Designing a minibinder against a Bacteroidales NlpC/P60 protein

The target is an NlpC/P60 family protein from Bacteroidales, or possibly one domain of it. The site lies mostly on loops, with small contributions from helices and a strand, and it mixes positively charged arginines with nonpolar and aromatic side chains.

Target sequence: MINDLLAEAQKHIGKRYVHGTHGPNTFDCSGFTSYVYKQFGYNLSPGSRIQYTQGTPVSRNELRKGDLVFFTSRSSGKNVGHVGIVWEADNEKGTFKFIHASIRGVRISNFEGYYVPRYIGAKRIINK

The starting binder, a helical protein of 83 residues: QKEKYIEEVIDFFDLIVDEFELSEKKAEEVEKFLKKNLKKAKNEKELIKVLIEAAKKFGMTAKQVDEEFFEENFGKIAKKMFA

The predicted pose of the binder on its target:
Amino acid sequence: MINDLLAEAQKHIGKRYVHGTHGPNTFDCSGFTSYVYKQFGYNLSPGSRIQYTQGTPVSRNELRKGDLVFFTSRSSGKNVGHVGIVWEADNEKGTFKFIHASIRGVRISNFEGYYVPRYIGAKRIINK
Amino acid sequence: QKEKYIEEVIDFFDLIVDEFELSEKKAEEVEKFLKKNLKKAKNEKELIKVLIEAAKKFGMTAKQVDEEFFEENFGKIAKKMFA
């Protein structure tokens, strides 16, 4: 199931960021995560702040494929401003990749540089 | 009112500032530029031009951050502002 969810997410790589949209042609960050999970019967809020209240908390060293990862942005201050889906996690090295709708389109990014100080936490929606 | 929508545009433009990782000092310069020049825009096209000008002036340009991107993301706010 998680591999199928990530395969669904992958189909949208390169699609454009448009604020307030949630697929199938364009997405914002939480619109993307909500669209992908909806295809598998999981209803997430299209808003990242409310998405952060959904699912179960996951500690930084227990990330798995499909977990939602949340970050601050400049405009959100200390609050949730961005969200992605864990693509691949290396808990021994303490790093991961995530797929998300960025301003540059839907893409896979490394957890490094810009994202590291902005990390807020993770949520697990599918507990299998 | 026009001022309310100018604030909304500036707040949303911060997503672009974040993507290009401008320093706080540069982000403040962007905000100052936008506050000054968005007030002068007389229609939707002029508003979009100000945003594109800001992106170019402060080095926030990339393949997918183009004129279409600005129209798609700011067009609705711009229509409301001049409705």

All structures and outcomes here come from computer prediction, and real binding may differ. Each mutant is built from and compared with the reference, the best design so far, which is initially the starting binder. Replaced residues always belong to the binder.

The first mutant has aspartate in place of Glu21, isoleucine in place of Phe69 and alanine in place of Glu72. Glu21 rests on the target's Tyr114 and Phe69 on its Ile103, while Glu72 touches its Val18 and forms a salt bridge, a pairing of opposite charges, with its Arg16. The mutant ranks worse and has no reliable placement on the target. All three side chains shrink, so lost contact is a plausible cause.

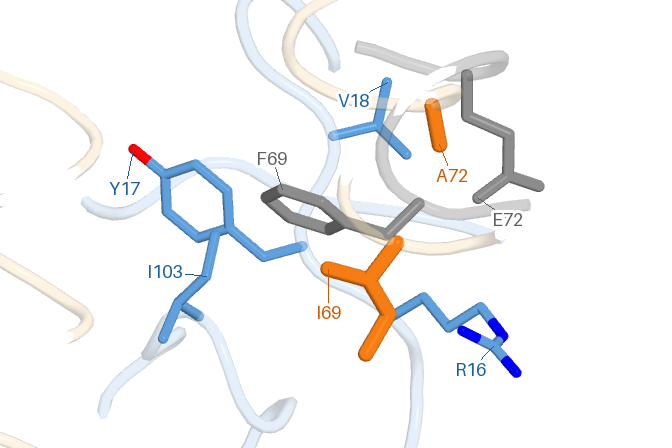
Isoleucine in place of Phe69 and alanine in place of Glu72 near Arg16, Val18 and Ile103, with old side chains gray, new ones orange and target residues blue. Dashes in these pictures mark polar contacts in a single prediction; the description keeps to bonds found in a majority of the models.

Next comes tryptophan in place of Glu68, a fourth-helix residue that grazes the target's Arg16. This ranks worse, and the binder's position becomes uncertain. The large, rigid ring may fit poorly here.

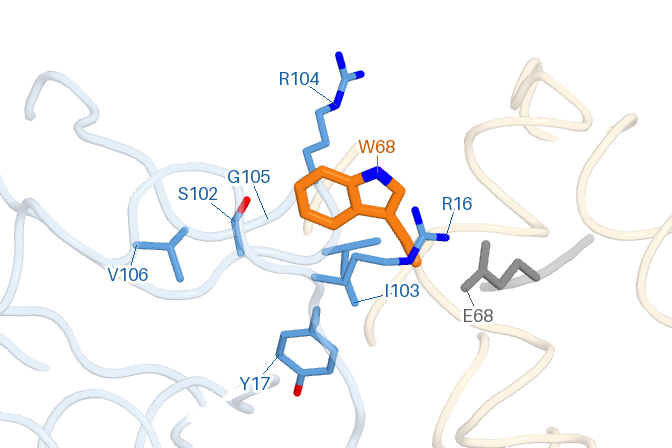
Tryptophan in place of Glu68, overlaid on the reference pose near the target's Arg16 and Ile103.

Another mutant has alanine in place of Asp11, glutamine in place of Glu21 and glutamate in place of Gln64. Asp11 brushes the target's Ser75, Glu21 lies on its Tyr114, and Gln64 on its Arg104. It ranks better and becomes the reference. The contacts look much the same. A negative charge beside Arg104 could help, but the replacements share the credit.

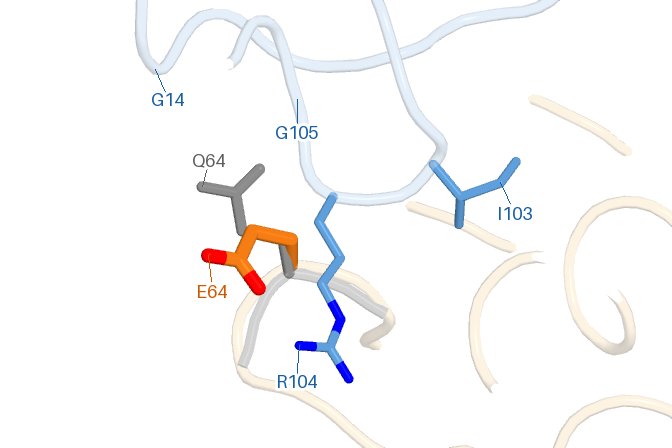
Glutamate in place of Gln64, beside the target's Arg104.

Now valine goes in place of Leu15, tyrosine in place of Glu19 and serine in place of Asn73. Leu15 and Glu19 press on the target's Ile103, and Glu19 pairs with its Arg104 and Arg107. Asn73 touches the target's Val18 and hydrogen-bonds to the backbone of its Tyr17 and His19. The result ranks far worse, with no dependable pose. Packing, charge pairing and hydrogen bonding may all suffer.

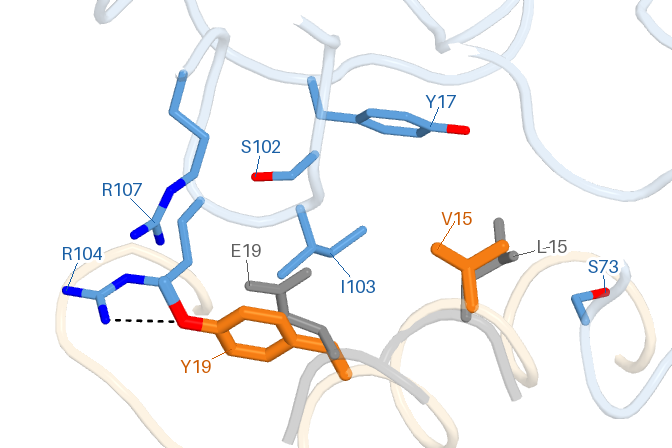
Tyrosine in place of Glu19 and valine in place of Leu15, near the target's Ile103, Arg104 and Arg107.

On the first helix, valine goes in place of Asp14 and threonine in place of Val17. Asp14 lies against the target's Arg74 and Ser75 and forms a salt bridge with that arginine, which Val17 only skims. This mutant ranks worse. Val14 still touches Arg74, the binder's Thr17 and Leu22 hydrogen-bond to it, and its Asp18 pairs with the target's Arg118. These gains apparently cannot offset the lost salt bridge.

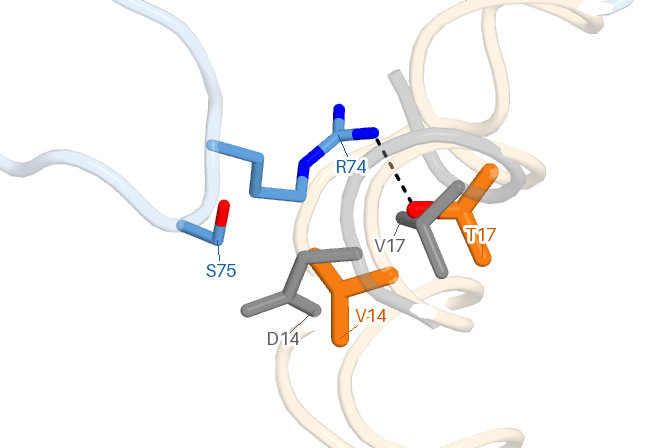
Valine in place of Asp14 and threonine in place of Val17, by the target's Arg74 and Ser75.

The second helix receives proline in place of Ala27, which also touches the target's Arg74. The design ranks worse. Pro27 keeps the contact, but the binder's Glu24 loses its salt bridge to Arg74. Proline cannot donate a backbone hydrogen bond and may distort the helix.

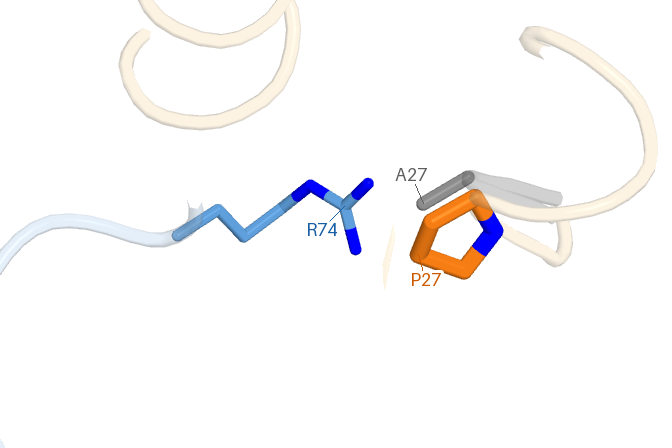
Proline in place of Ala27, next to the target's Arg74.

The next mutant combines tryptophan in place of Asp14, methionine in place of Ala27 and arginine in place of Glu64. The first two positions meet the target's Arg74, and the third its Arg104. It ranks far worse, and no clear pose emerges. Added bulk near one arginine and like charge near the other are both suspects.

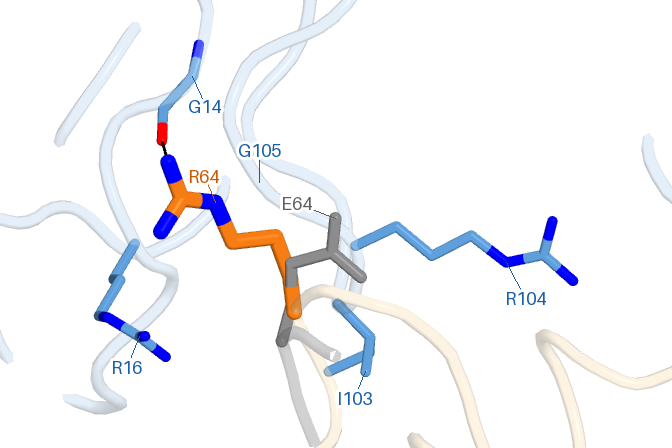
Arginine in place of Glu64, near the target's Arg16 and Arg104.

Glutamine in place of Leu15, isoleucine in place of Glu19 and leucine in place of Asn73 revisit the contacts with the target's Ile103, its Arg104 and Arg107, and the backbone around its Val18. This combination ranks far worse and cannot be placed reliably. The likely trouble is mismatched chemistry: a polar group faces a nonpolar partner, while hydrocarbon side chains can form neither salt bridges nor hydrogen bonds.

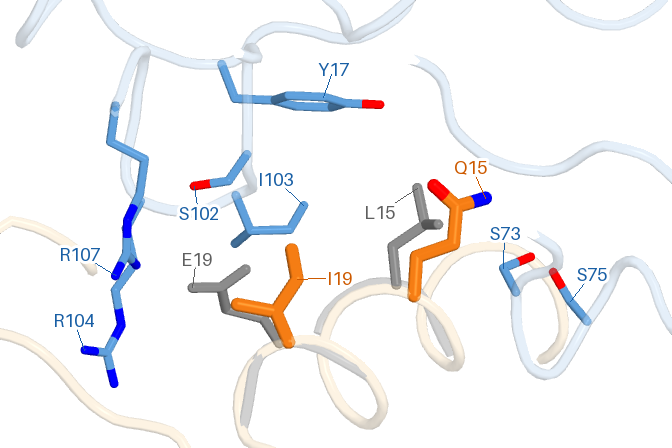
Isoleucine in place of Glu19 and glutamine in place of Leu15, overlaid on the reference pose near the target's Ile103, Arg104 and Arg107.

Aspartate in place of Glu19 shortens the acid that meets the target's Ile103, Arg104 and Arg107. It ranks about the same, so the reference stays. Asp19 keeps the salt bridges, still touches Ile103 and adds a hydrogen bond to the target's Ser102. Charge seems to matter more here than exact length.

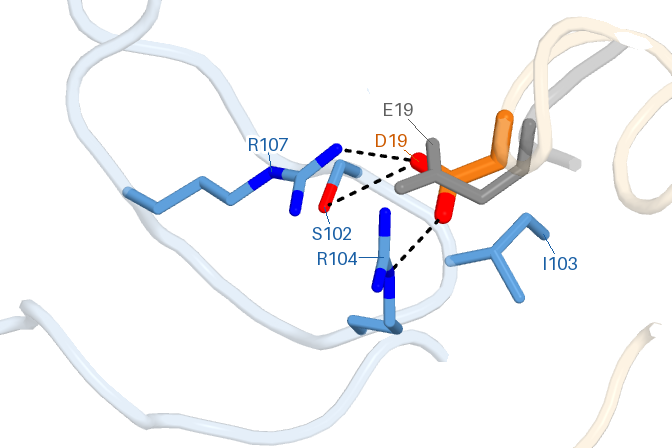
Aspartate in place of Glu19, among the target's Ser102, Ile103, Arg104 and Arg107.

Then come tyrosine in place of Asp18, aspartate in place of Glu24 and serine in place of Ala62. Asp18 nestles against the target's Ser73, hydrogen-bonding to its Tyr114 and the backbone of its Arg74. Glu24 pairs with Arg74, and Ala62 grazes the target's Arg104. The mutant ranks far worse, leaving the pose in doubt. Tyrosine may be too large for the aspartate's niche, though its effect is not isolated.

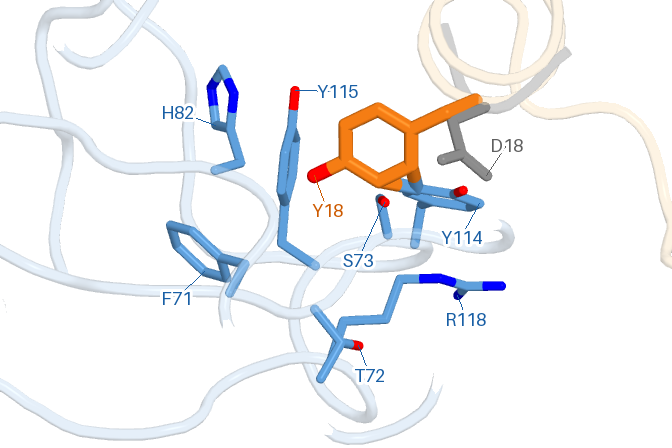
Tyrosine in place of Asp18, near the target's Ser73, Tyr114 and Arg118.

Methionine goes in place of Phe12, which leans on the target's His19. Ranking better, this mutant takes over as the reference. Met12 touches the same histidine, so the contacts offer no explanation, though a flexible side chain might fit more comfortably.

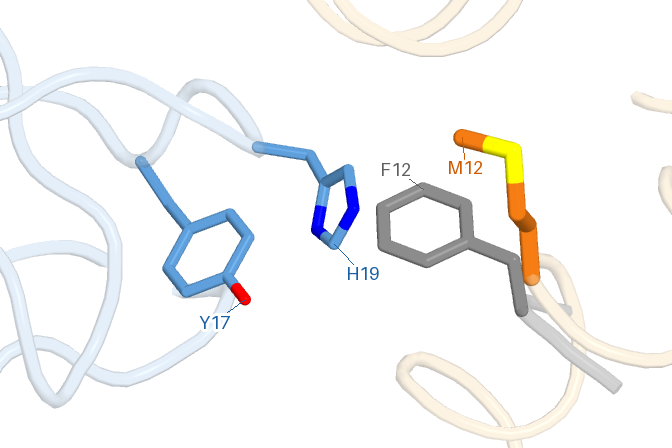
Methionine in place of Phe12, by the target's Tyr17 and His19.

Lysine in place of Glu64 reverses the charge of a loop residue that now forms a salt bridge with the target's Arg104. The reversal ranks worse. Lys64 still touches Arg104 and makes backbone-involving hydrogen bonds with the target's Gly14 and Arg16, while the binder's Glu68 pairs with Arg16. Trading attraction for repulsion at Arg104 probably outweighs these gains.

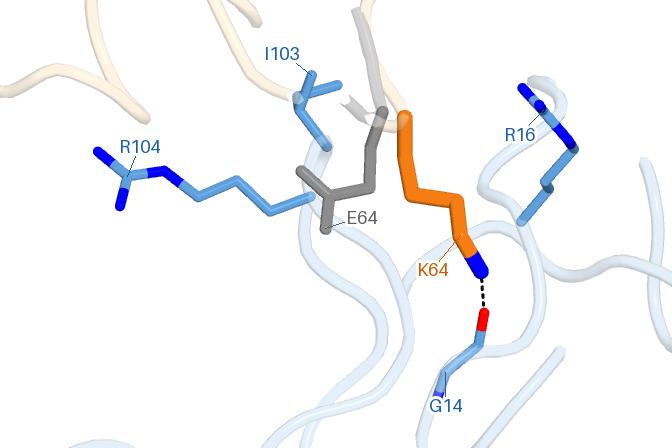
Lysine in place of Glu64, near the target's Gly14, Arg16 and Arg104.

The following mutant has serine in place of Asp14, glutamate in place of Asp66 and isoleucine in place of Glu68. Asp14 pairs with the target's Arg74, and Asp66 with its Arg16, which Glu68 also touches. It ranks far worse, without a trustworthy pose. Removing acids beside two arginines may be responsible.

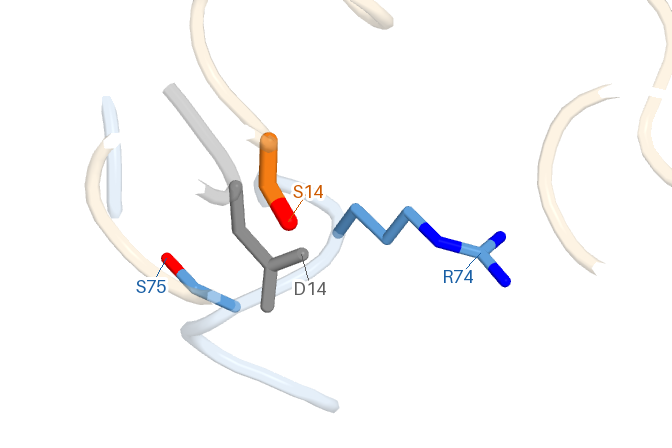
Serine in place of Asp14, by the target's Arg74 and Ser75.

Lysine in place of Asp18 arrives with aspartate in place of Glu64 and isoleucine in place of Val65. Asp18 hydrogen-bonds to the target's Arg74 and Tyr114, Glu64 pairs with its Arg104, and Val65 just reaches its Ile103. Together they rank far worse, and the placement is unresolved. A positive lysine near the target's Arg74 and Arg118 is the likeliest cause.

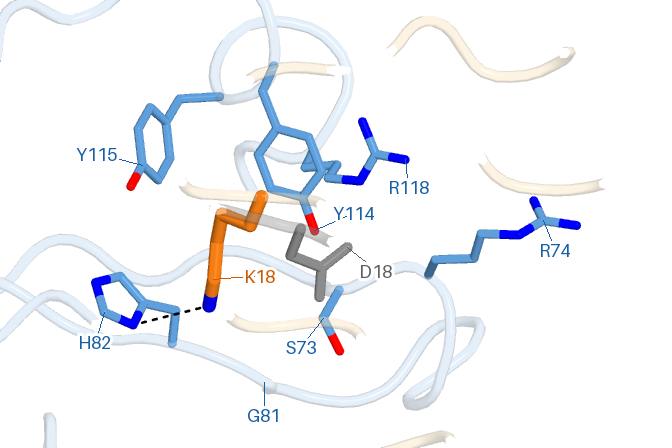
Lysine in place of Asp18, near the target's Arg74, Tyr114 and Arg118.

Phenylalanine in place of Asp14 alters only this partner of the target's Arg74 and Ser75. It ranks far worse. The ring touches Arg74 but loses Ser75 and the salt bridge, even as the binder's Asp18 pairs with the arginine instead. Every mutant lacking Asp14 has fallen behind, suggesting that a small acid matters here.

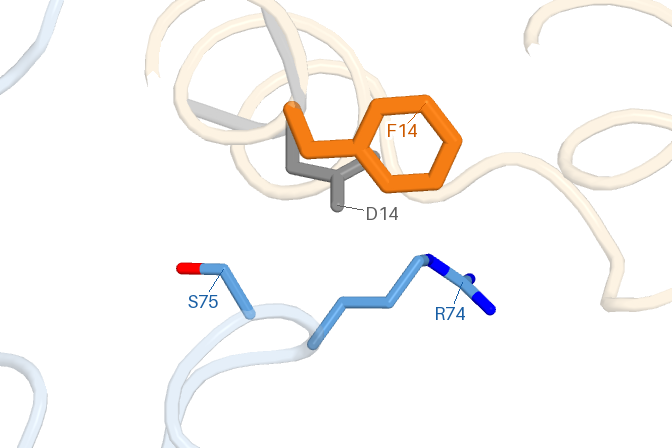
Phenylalanine in place of Asp14, beside the target's Arg74 and Ser75.

Serine goes in place of Gln1, glutamate in place of Asn37 and arginine in place of Glu68. Only Glu68 has a steady contact, with the target's Arg16. This mutant ranks better and is the new reference. Arg68 lies against Arg16 despite their like charges, the binder's Asp66 loses its salt bridge there, and its Ile16 now meets the target's Ile103. These shifts do not clearly explain the gain, which could come from the distant replacements.

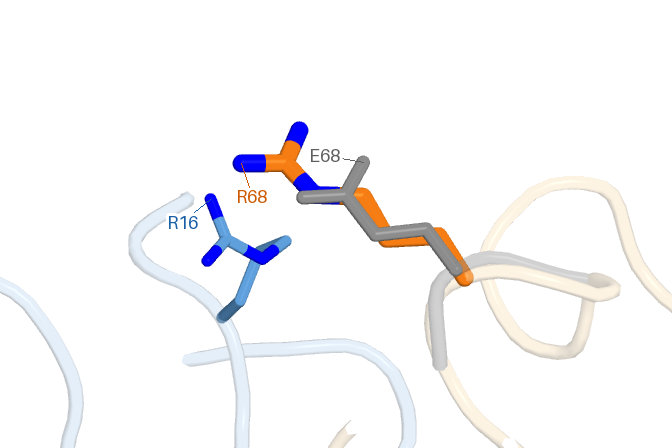
Arginine in place of Glu68, beside the target's Arg16.

Valine in place of Ala55, on the third helix and without steady target contact, accompanies isoleucine in place of Val65, which skims the target's Ile103. The pair ranks better and is carried forward. Ile65 now sits firmly against Ile103, and the binder's Ala62 settles on the target's Arg104. Fuller nonpolar packing may help, as may Val55. Ile65 also appeared in a far worse mutant, which suggests that its companions there were at fault.

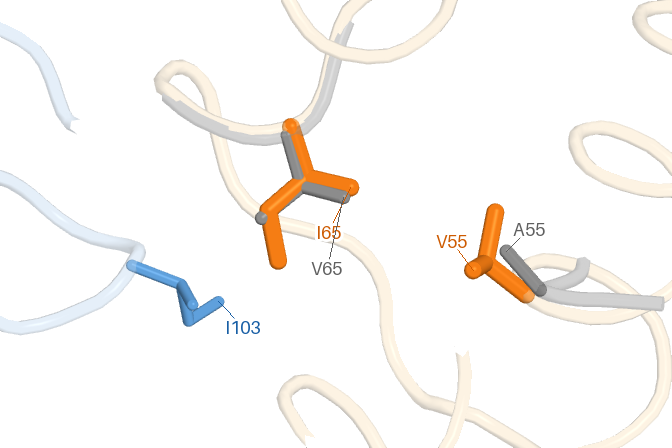
Isoleucine in place of Val65 and valine in place of Ala55, shown with the target's Ile103.

Serine in place of Asp18 joins leucine in place of Gln21 and tyrosine in place of Glu72. Asp18 hydrogen-bonds to the target's Arg74 backbone and pairs with its Arg118, Gln21 rests on its Tyr114, and Glu72 pairs with its Arg16. The mutant ranks far worse. Ser18 and Leu21 touch only Tyr114, and Tyr72 lies on the target's Arg16 and Val18. The binder's Asp66 regains its salt bridge, but losing the polar bonds of Asp18 and Glu72 probably costs more.

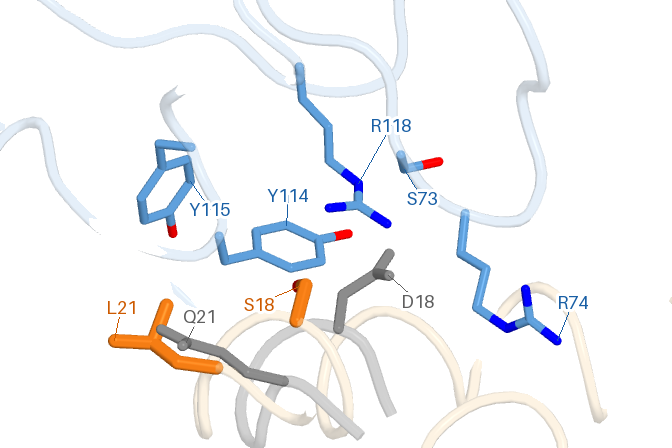
Serine in place of Asp18 and leucine in place of Gln21, near the target's Arg74, Tyr114 and Arg118.

The best design overall carries Ser1, Ala11, Met12, Gln21, Glu37, Val55, Glu64, Ile65 and Arg68. It ranks far better than the start, and its interface is predicted with confidence.

Final sequence: SKEKYIEEVIAMFDLIVDEFQLSEKKAEEVEKFLKKELKKAKNEKELIKVLIEAVKKFGMTAKEIDERFFEENFGKIAKKMFA

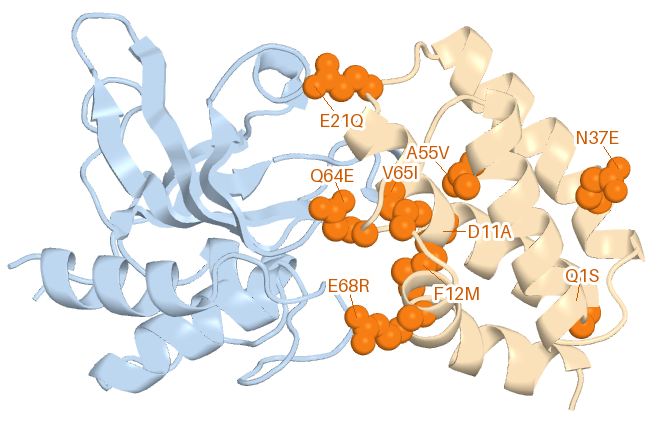
The final complex, with the target pale blue, the binder pale orange and side chains that differ from the start as orange spheres.

The predictions favor a binder that meets this target's arginines with acids: Asp14, Glu24 and Glu31 at Arg74, Asp18 at Arg118, either acid at position 19 near Arg107, Glu64 at Arg104 and Glu72 at Arg16. They also favor nonpolar packing, with the binder's Leu15, Ile65 and Phe69 around the target's Ile103 and its Met12 on His19, plus Asn73 to hydrogen-bond to the target's backbone. The evidence is most direct at binder positions 12, 14, 19, 27, 64 and 68, where replacements were tried alone. The changes to avoid are losing the acid at 14 or, on less direct evidence, at 18, and placing proline at 27, positive charge at 64 or tryptophan at 68.